# Shaping a nanobody against a Rieske domain protein

The target is a bacterial Rieske domain-containing protein: MSDSAPRTRRAWPVAKVDEIPRGGRKVVEVAGRSVGVFNINGTFVAALNVCPHEGAPVCLGRVAGTTLPSSPGEFRWGREGEILTCPWHGWEFDLLTGRALADRRKRLRLYPVTVEDDTIFVTI

The starting nanobody, numbered sequentially along its chain, is: EVQLVESGGGLVQPGGSLRLSCAASGRTSGIDYMAWYRQAPGKGRELVAGILSGGTANYADSVKGRFTISRDNAKNTLYLQMNSLRPEDTAVYYCVAIDLSRGVVGLRDPSAYDYWGQGTLVTVSS

Every structure and binding outcome here comes from computation, with nothing measured in a laboratory.

## CDR3 and its surroundings

Problem 1. Binder Gly106 grazes target Pro87. Is it true that G106S leaves predicted binding unaffected?

Solution. No, predicted binding rises, and this variant becomes the baseline, the design that new swaps build on. Ser106 still only grazes Pro87, but binder Val105 now rests against target Arg62. Replacing a flexible glycine may steady the loop.

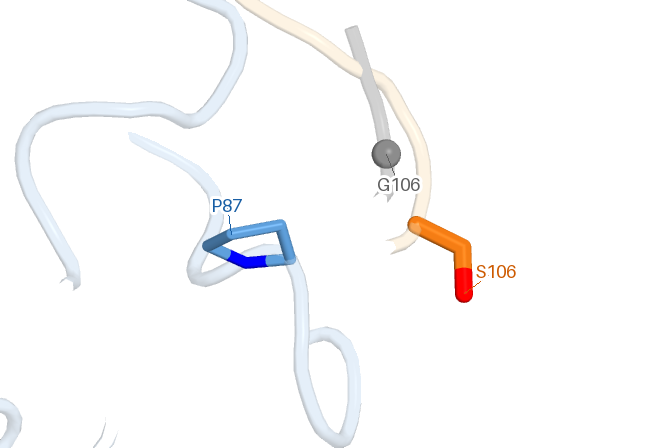
G106S beside target Pro87, with the old side chain gray, the new one orange and the target blue. Only one of the repeated predictions is pictured each time, with dashes for its possible hydrogen bonds; only those that persist from model to model count as bonds in the text.

Problem 2. Binder Asn58 lies against target Ala56, while binder Arg108 leans on target Trp88 and hydrogen-bonds to His89. Is it correct that N58V/R108D outperforms the baseline?

Solution. No, it is predicted to underperform badly and is discarded. No reliable binding arrangement emerges. A short, acidic aspartate probably cannot replace arginine's contacts, although either swap could be responsible.

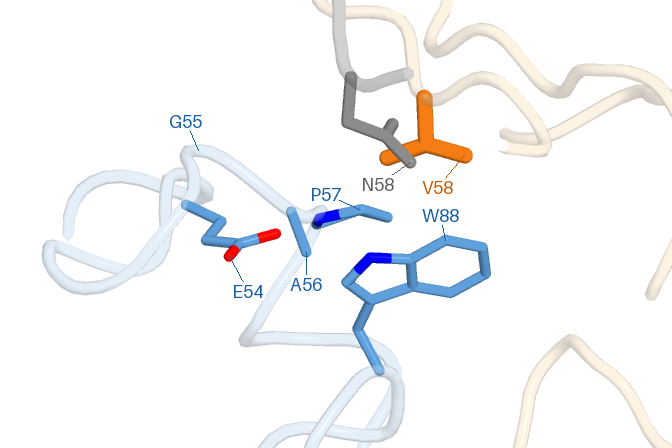
N58V near target Ala56 and Trp88.

Problem 3. Binder Gly103 skims target Arg25, Leu60, Gly61 and Arg62, and binder Ser106 skims target Pro87. Does G103P/S106N gain or lose affinity?

Solution. Neither: predicted affinity is conserved, and the baseline stays. Pro103 settles against Arg62, while Asn106 remains marginal. The added contact may be worth little, or the swaps may cancel.

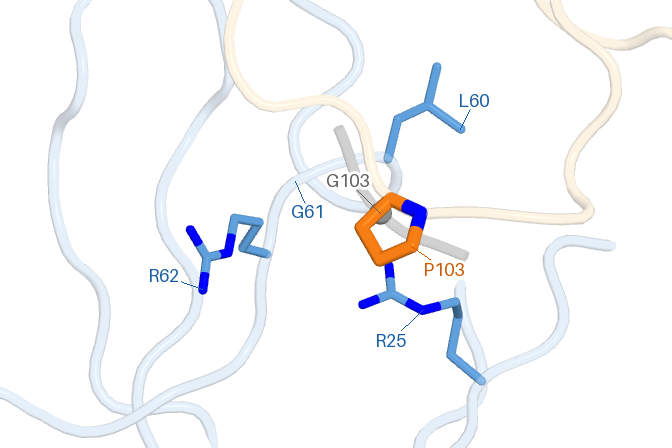
G103P among target Arg25, Leu60, Gly61 and Arg62.

Problem 4. Binder Arg102 brushes target Arg25 and Leu60. Binder Leu107 nestles among target Pro57, Pro87 and Trp88, sharing a backbone hydrogen bond with Pro87. Would R102Y/L107Y outcompete the baseline?

Solution. No, it is expected to lose heavily and is set aside. The model finds no convincing placement. Tyrosine may be too bulky for leucine's niche, though this round does not separate the swaps.

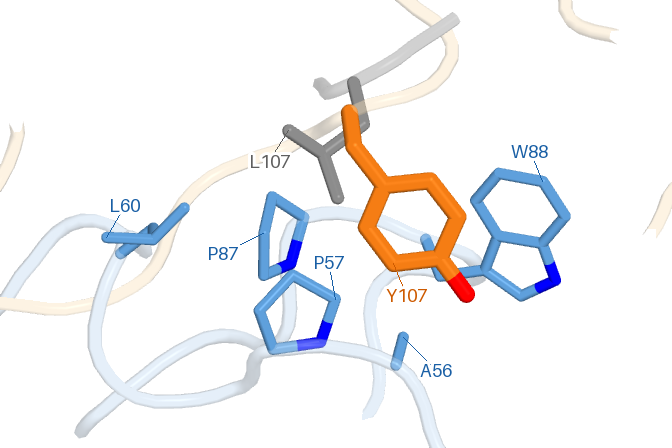
L107Y laid onto the earlier design's pose, near target Pro57, Pro87 and Trp88.

Problem 5. Binder Gly103 lightly contacts target Arg25 and Leu60 through Arg62, and binder Val105 rests on that same Arg62. Does G103P/V105T leave binding unaffected?

Solution. No, computed binding improves, and both swaps are kept. Pro103 presses against Arg25 and Arg62, while Thr105 only brushes target Arg62 and Pro87. Proline may stiffen the loop and add contact surface, but given round 3, the credit belongs to the pair.

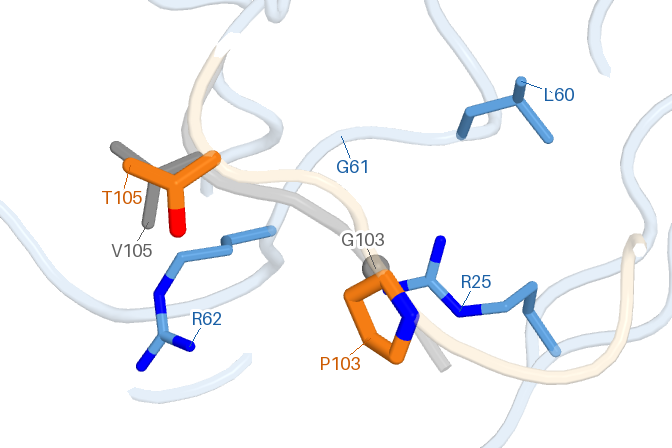
G103P/V105T near target Arg25 and Arg62.

Problem 6. Binder Ser106 grazes target Pro87, while binder Leu107 bonds to its backbone and fits against target Pro57, Pro87 and Trp88. Is it correct that S106T/L107Y outperforms the baseline?

Solution. No, predicted binding is far weaker, so the baseline holds. Again no trustworthy pose appears. L107Y is shared with round 4, which strengthens the suspicion that tyrosine does not fit.

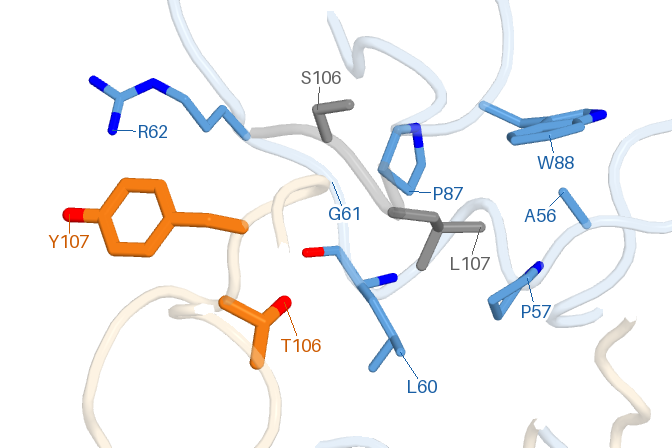
S106T/L107Y laid onto the earlier design's pose, near target Pro57, Pro87 and Trp88.

## CDR1, CDR2 and the middle of CDR3

Problem 7. Binder Asn58 sits against target Ala56. Does N58M gain or lose affinity?

Solution. Neither: modelled affinity is about the same, and Asn58 stays. Methionine keeps the Ala56 contact and also reaches target Trp88. The cost of immobilizing a flexible side chain may offset that gain.

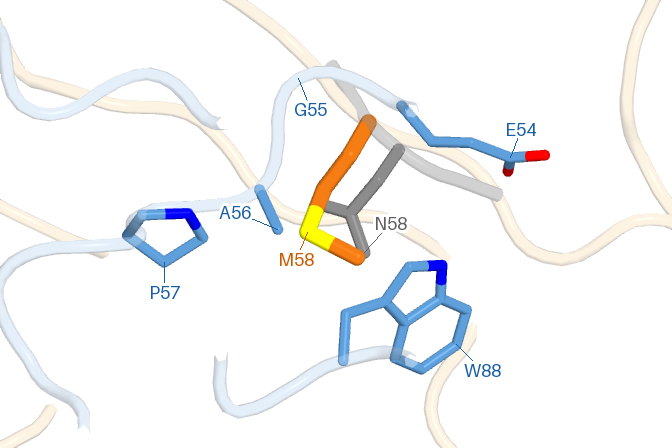
N58M near target Ala56 and Trp88.

Problem 8. Binder Asp32 hydrogen-bonds to target Ser34, and binder Thr56 lies against target Val50 and Gly55. Would D32T/T56S outcompete the baseline?

Solution. Yes, it is predicted to, and both swaps carry forward. Thr32 trades the Ser34 bond for light contact with target Val27 and Leu60. Ser56 keeps Val50 and hydrogen-bonds to the Gly55 backbone, while binder Ser53 gains a hydrogen bond to target Glu29. Removing a charge beside nonpolar residues may help, as may a closer fit by the smaller serine.

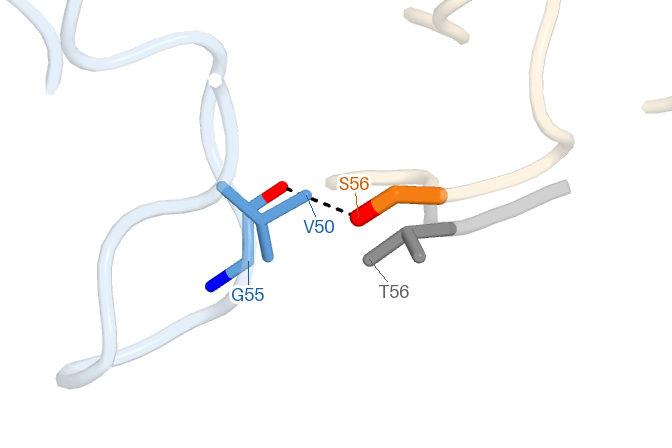
T56S beside target Val50 and Gly55.

Problem 9. Binder Tyr33 rests on target Pro57. Is it true that Y33F leaves binding unaffected?

Solution. No, predicted binding drops, so tyrosine stays. Phe33 still meets Pro57, but binder Leu100 and Thr105 lose the packing they have in the baseline against target Val27 and Arg62, respectively. The hydroxyl may help position the loops, though no direct contact explains its value.

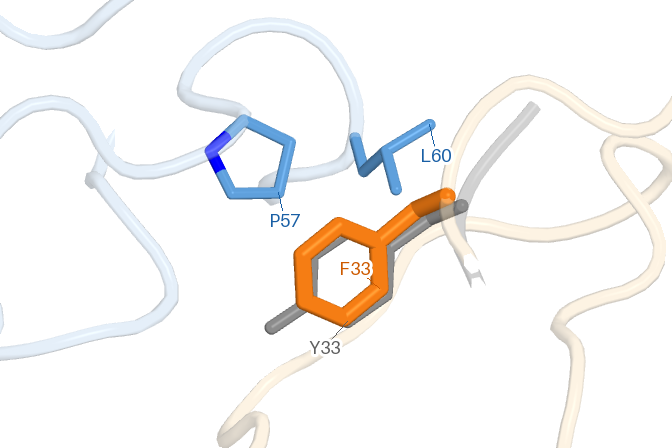
Y33F beside target Pro57 and Leu60.

Problem 10. Binder Tyr59 just reaches target Trp88, and binder Pro103 presses on target Arg25 and Arg62. Is it correct that Y59M/P103N outperforms the baseline?

Solution. No, computed performance is on par, and neither swap is kept. Met59 remains peripheral, Asn103 hydrogen-bonds to Arg25, and binder Arg108 loses its bond to target His89. A polar contact at 103 may roughly replace proline's packing.

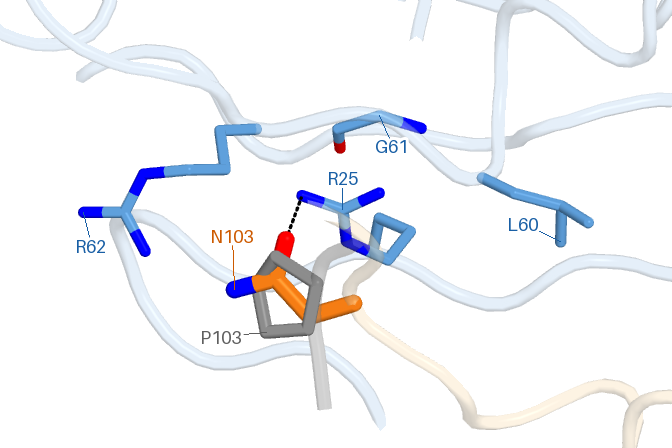
P103N near target Arg25 and Arg62.

Problem 11. Binder Thr32 brushes target Val27 and Leu60, and binder Thr105 leans on target Arg62. Does T32D/T105V gain or lose affinity?

Solution. It loses predicted affinity, so both threonines stay. Asp32 regains its hydrogen bond to target Ser34 and Val105 holds Arg62, but binder Ser53 loses its bond to target Glu29. The restored bond may not repay stripping water from aspartate, although valine could also contribute.

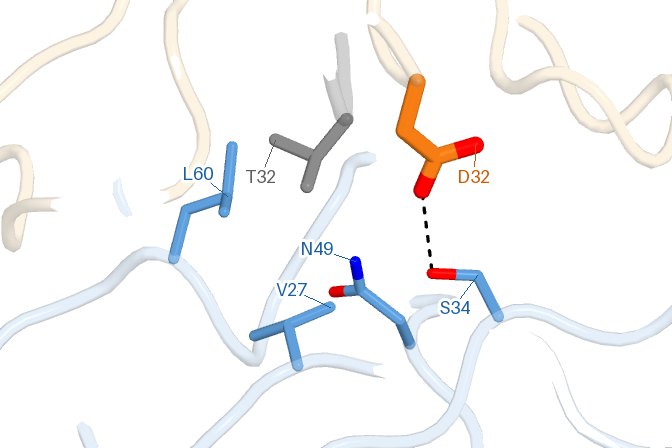
T32D among target Val27, Ser34, Asn49 and Leu60.

Problem 12. Binder Ser56 contacts target Val50 and hydrogen-bonds to the Gly55 backbone, while binder Tyr59 skims target Trp88. Would S56I/Y59N outcompete the baseline?

Solution. No, it is expected to lose by a wide margin and is dropped. Ile56 keeps Val50 but has no hydroxyl for Gly55, and Asn59 still skims Trp88. Binder Ser53 and Thr105 lose their grip on target Glu29 and Arg62. Isoleucine's bulk may displace CDR2, though Y59N could share the blame.

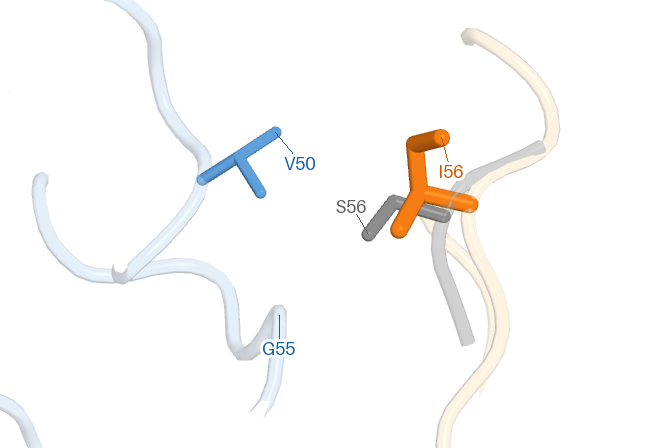
S56I beside target Val50 and Gly55.

## Side chains around target Pro57 and Leu60

Problem 13. Binder Leu107 sits among target Pro57, Pro87 and Trp88, its backbone bonded to that of Pro87. Is it true that L107I leaves binding unaffected?

Solution. No, modelled binding falls sharply, and leucine stays. Ile107 retains the same contacts, yet binder Thr105 loses its packing against target Arg62, and binder Arg108 its bond to target His89. Branching next to the backbone may distort the loop, suggesting that shape matters here as well as hydrophobicity.

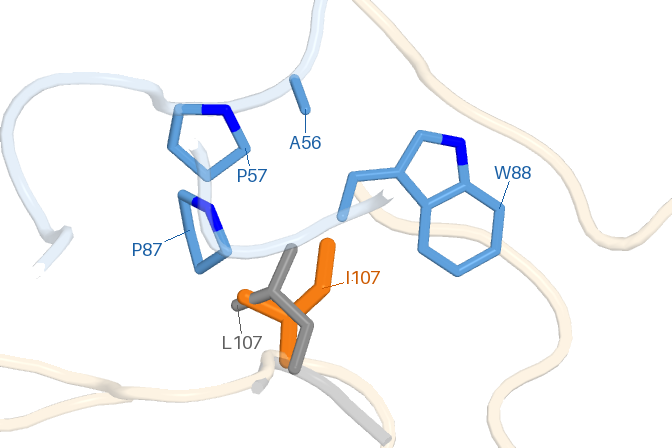
L107I among target Pro57, Pro87 and Trp88.

Problem 14. Binder Tyr33 lies on target Pro57, and binder Leu100 on target Val27. Is it correct that Y33D/L100Y outperforms the baseline?

Solution. No, it is predicted to do far worse and is rejected. No dependable complex emerges. Aspartate puts a charge where a ring met proline, and Tyr100 may crowd the surface; either could be the cause.

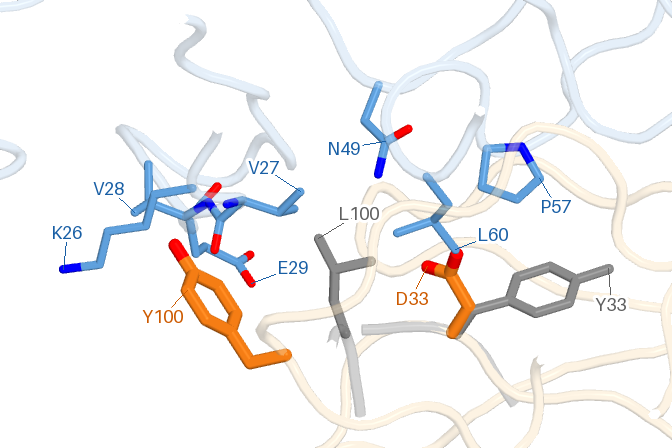
Y33D/L100Y laid onto the earlier design's pose, near target Val27, Pro57 and Leu60.

Problem 15. Binder Ile98 rests against target Leu60, and binder Ser106 grazes target Pro87. Does I98L/S106L gain or lose affinity?

Solution. It loses a great deal of predicted affinity, and the baseline stands. Leu98 finds no consistent contact, and Leu106 only brushes target Pro87 and Trp88. Binder Ser56 and Thr105 also lose their packing against target Val50 and Arg62, suggesting that one or both swaps shift the loops.

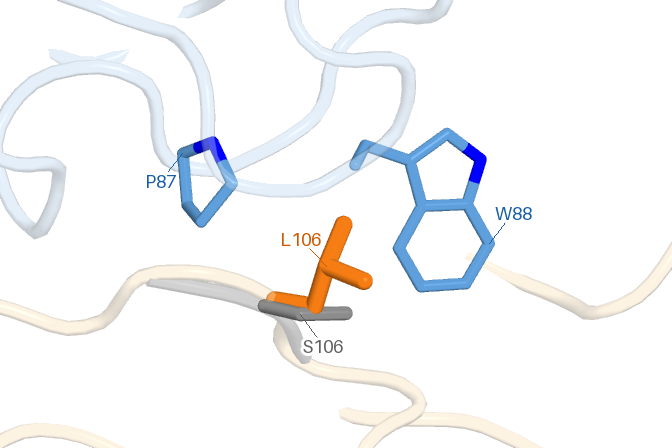
S106L beside target Pro87 and Trp88.

Problem 16. Binder Leu52 lies against target Asn49 and Pro57, and binder Tyr59 lightly touches target Trp88. Would L52N/Y59F outcompete the baseline?

Solution. Yes, the prediction favors it, and both swaps are adopted. Asn52 hydrogen-bonds to the Asn49 backbone, while Phe59 remains marginal. Binder Ser53 loses its bond to target Glu29, and binder Ile98 and Leu100 lose their packing against target Leu60 and Val27, respectively. The new bond plausibly outweighs these losses, but neither swap is tested alone.

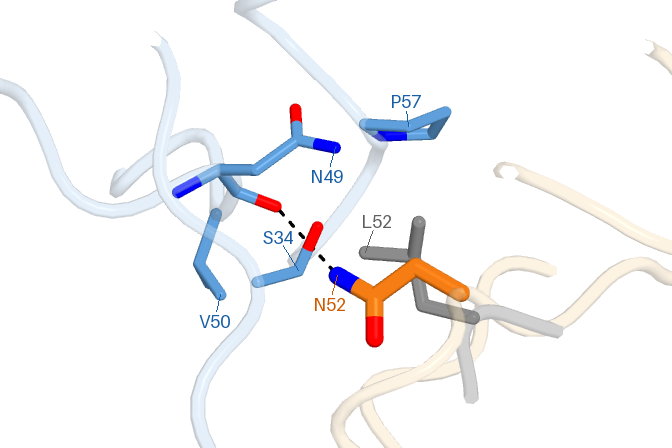
L52N near target Asn49 and Pro57.

## The whole interface

The best design combines D32T/L52N/T56S/Y59F/G103P/V105T/G106S and is predicted to bind far better than the starting nanobody: EVQLVESGGGLVQPGGSLRLSCAASGRTSGITYMAWYRQAPGKGRELVAGINSGGSANFADSVKGRFTISRDNAKNTLYLQMNSLRPEDTAVYYCVAIDLSRPVTSLRDPSAYDYWGQGTLVTVSS

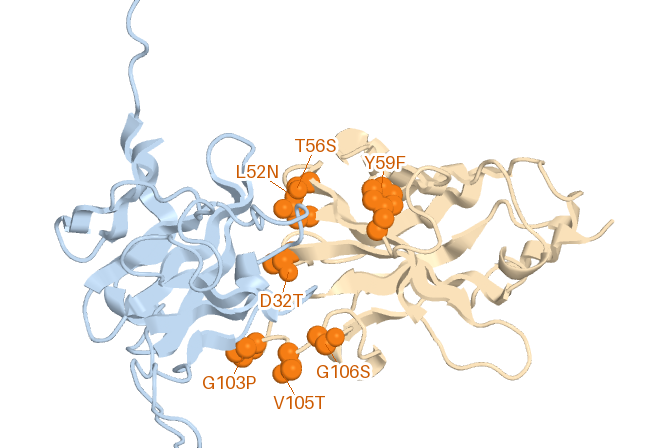
The final complex, with the target pale blue, the binder pale orange and side chains that differ from the start as orange spheres.

The predictions favor a binder that covers target Pro57, Leu60, Pro87 and Trp88 with closely fitting side chains. Single swaps support leucine at binder position 107, tyrosine at 33 and serine over glycine at 106. In the final model, binder Arg108 and Leu47 lie against target Trp88, binder Leu100 and Val104 cover target Leu60, and binder Lys64 forms a salt bridge with target Glu54.

Around this core, the predictions favor small, neutral polar residues. Binder Asn52 and Ser56 hydrogen-bond to the target's backbone, Thr32 meets target Val27, and Thr105 joins the rigid Pro103 against target Arg62. These arrive in paired swaps, so their individual worth is less certain.

They disfavor isoleucine at binder position 107 and removal of the Tyr33 hydroxyl. With the doubt that paired swaps carry, they also argue against tyrosine at 107, aspartate at 32, 33 or 108, and bulky nonpolar residues at 56 or 106.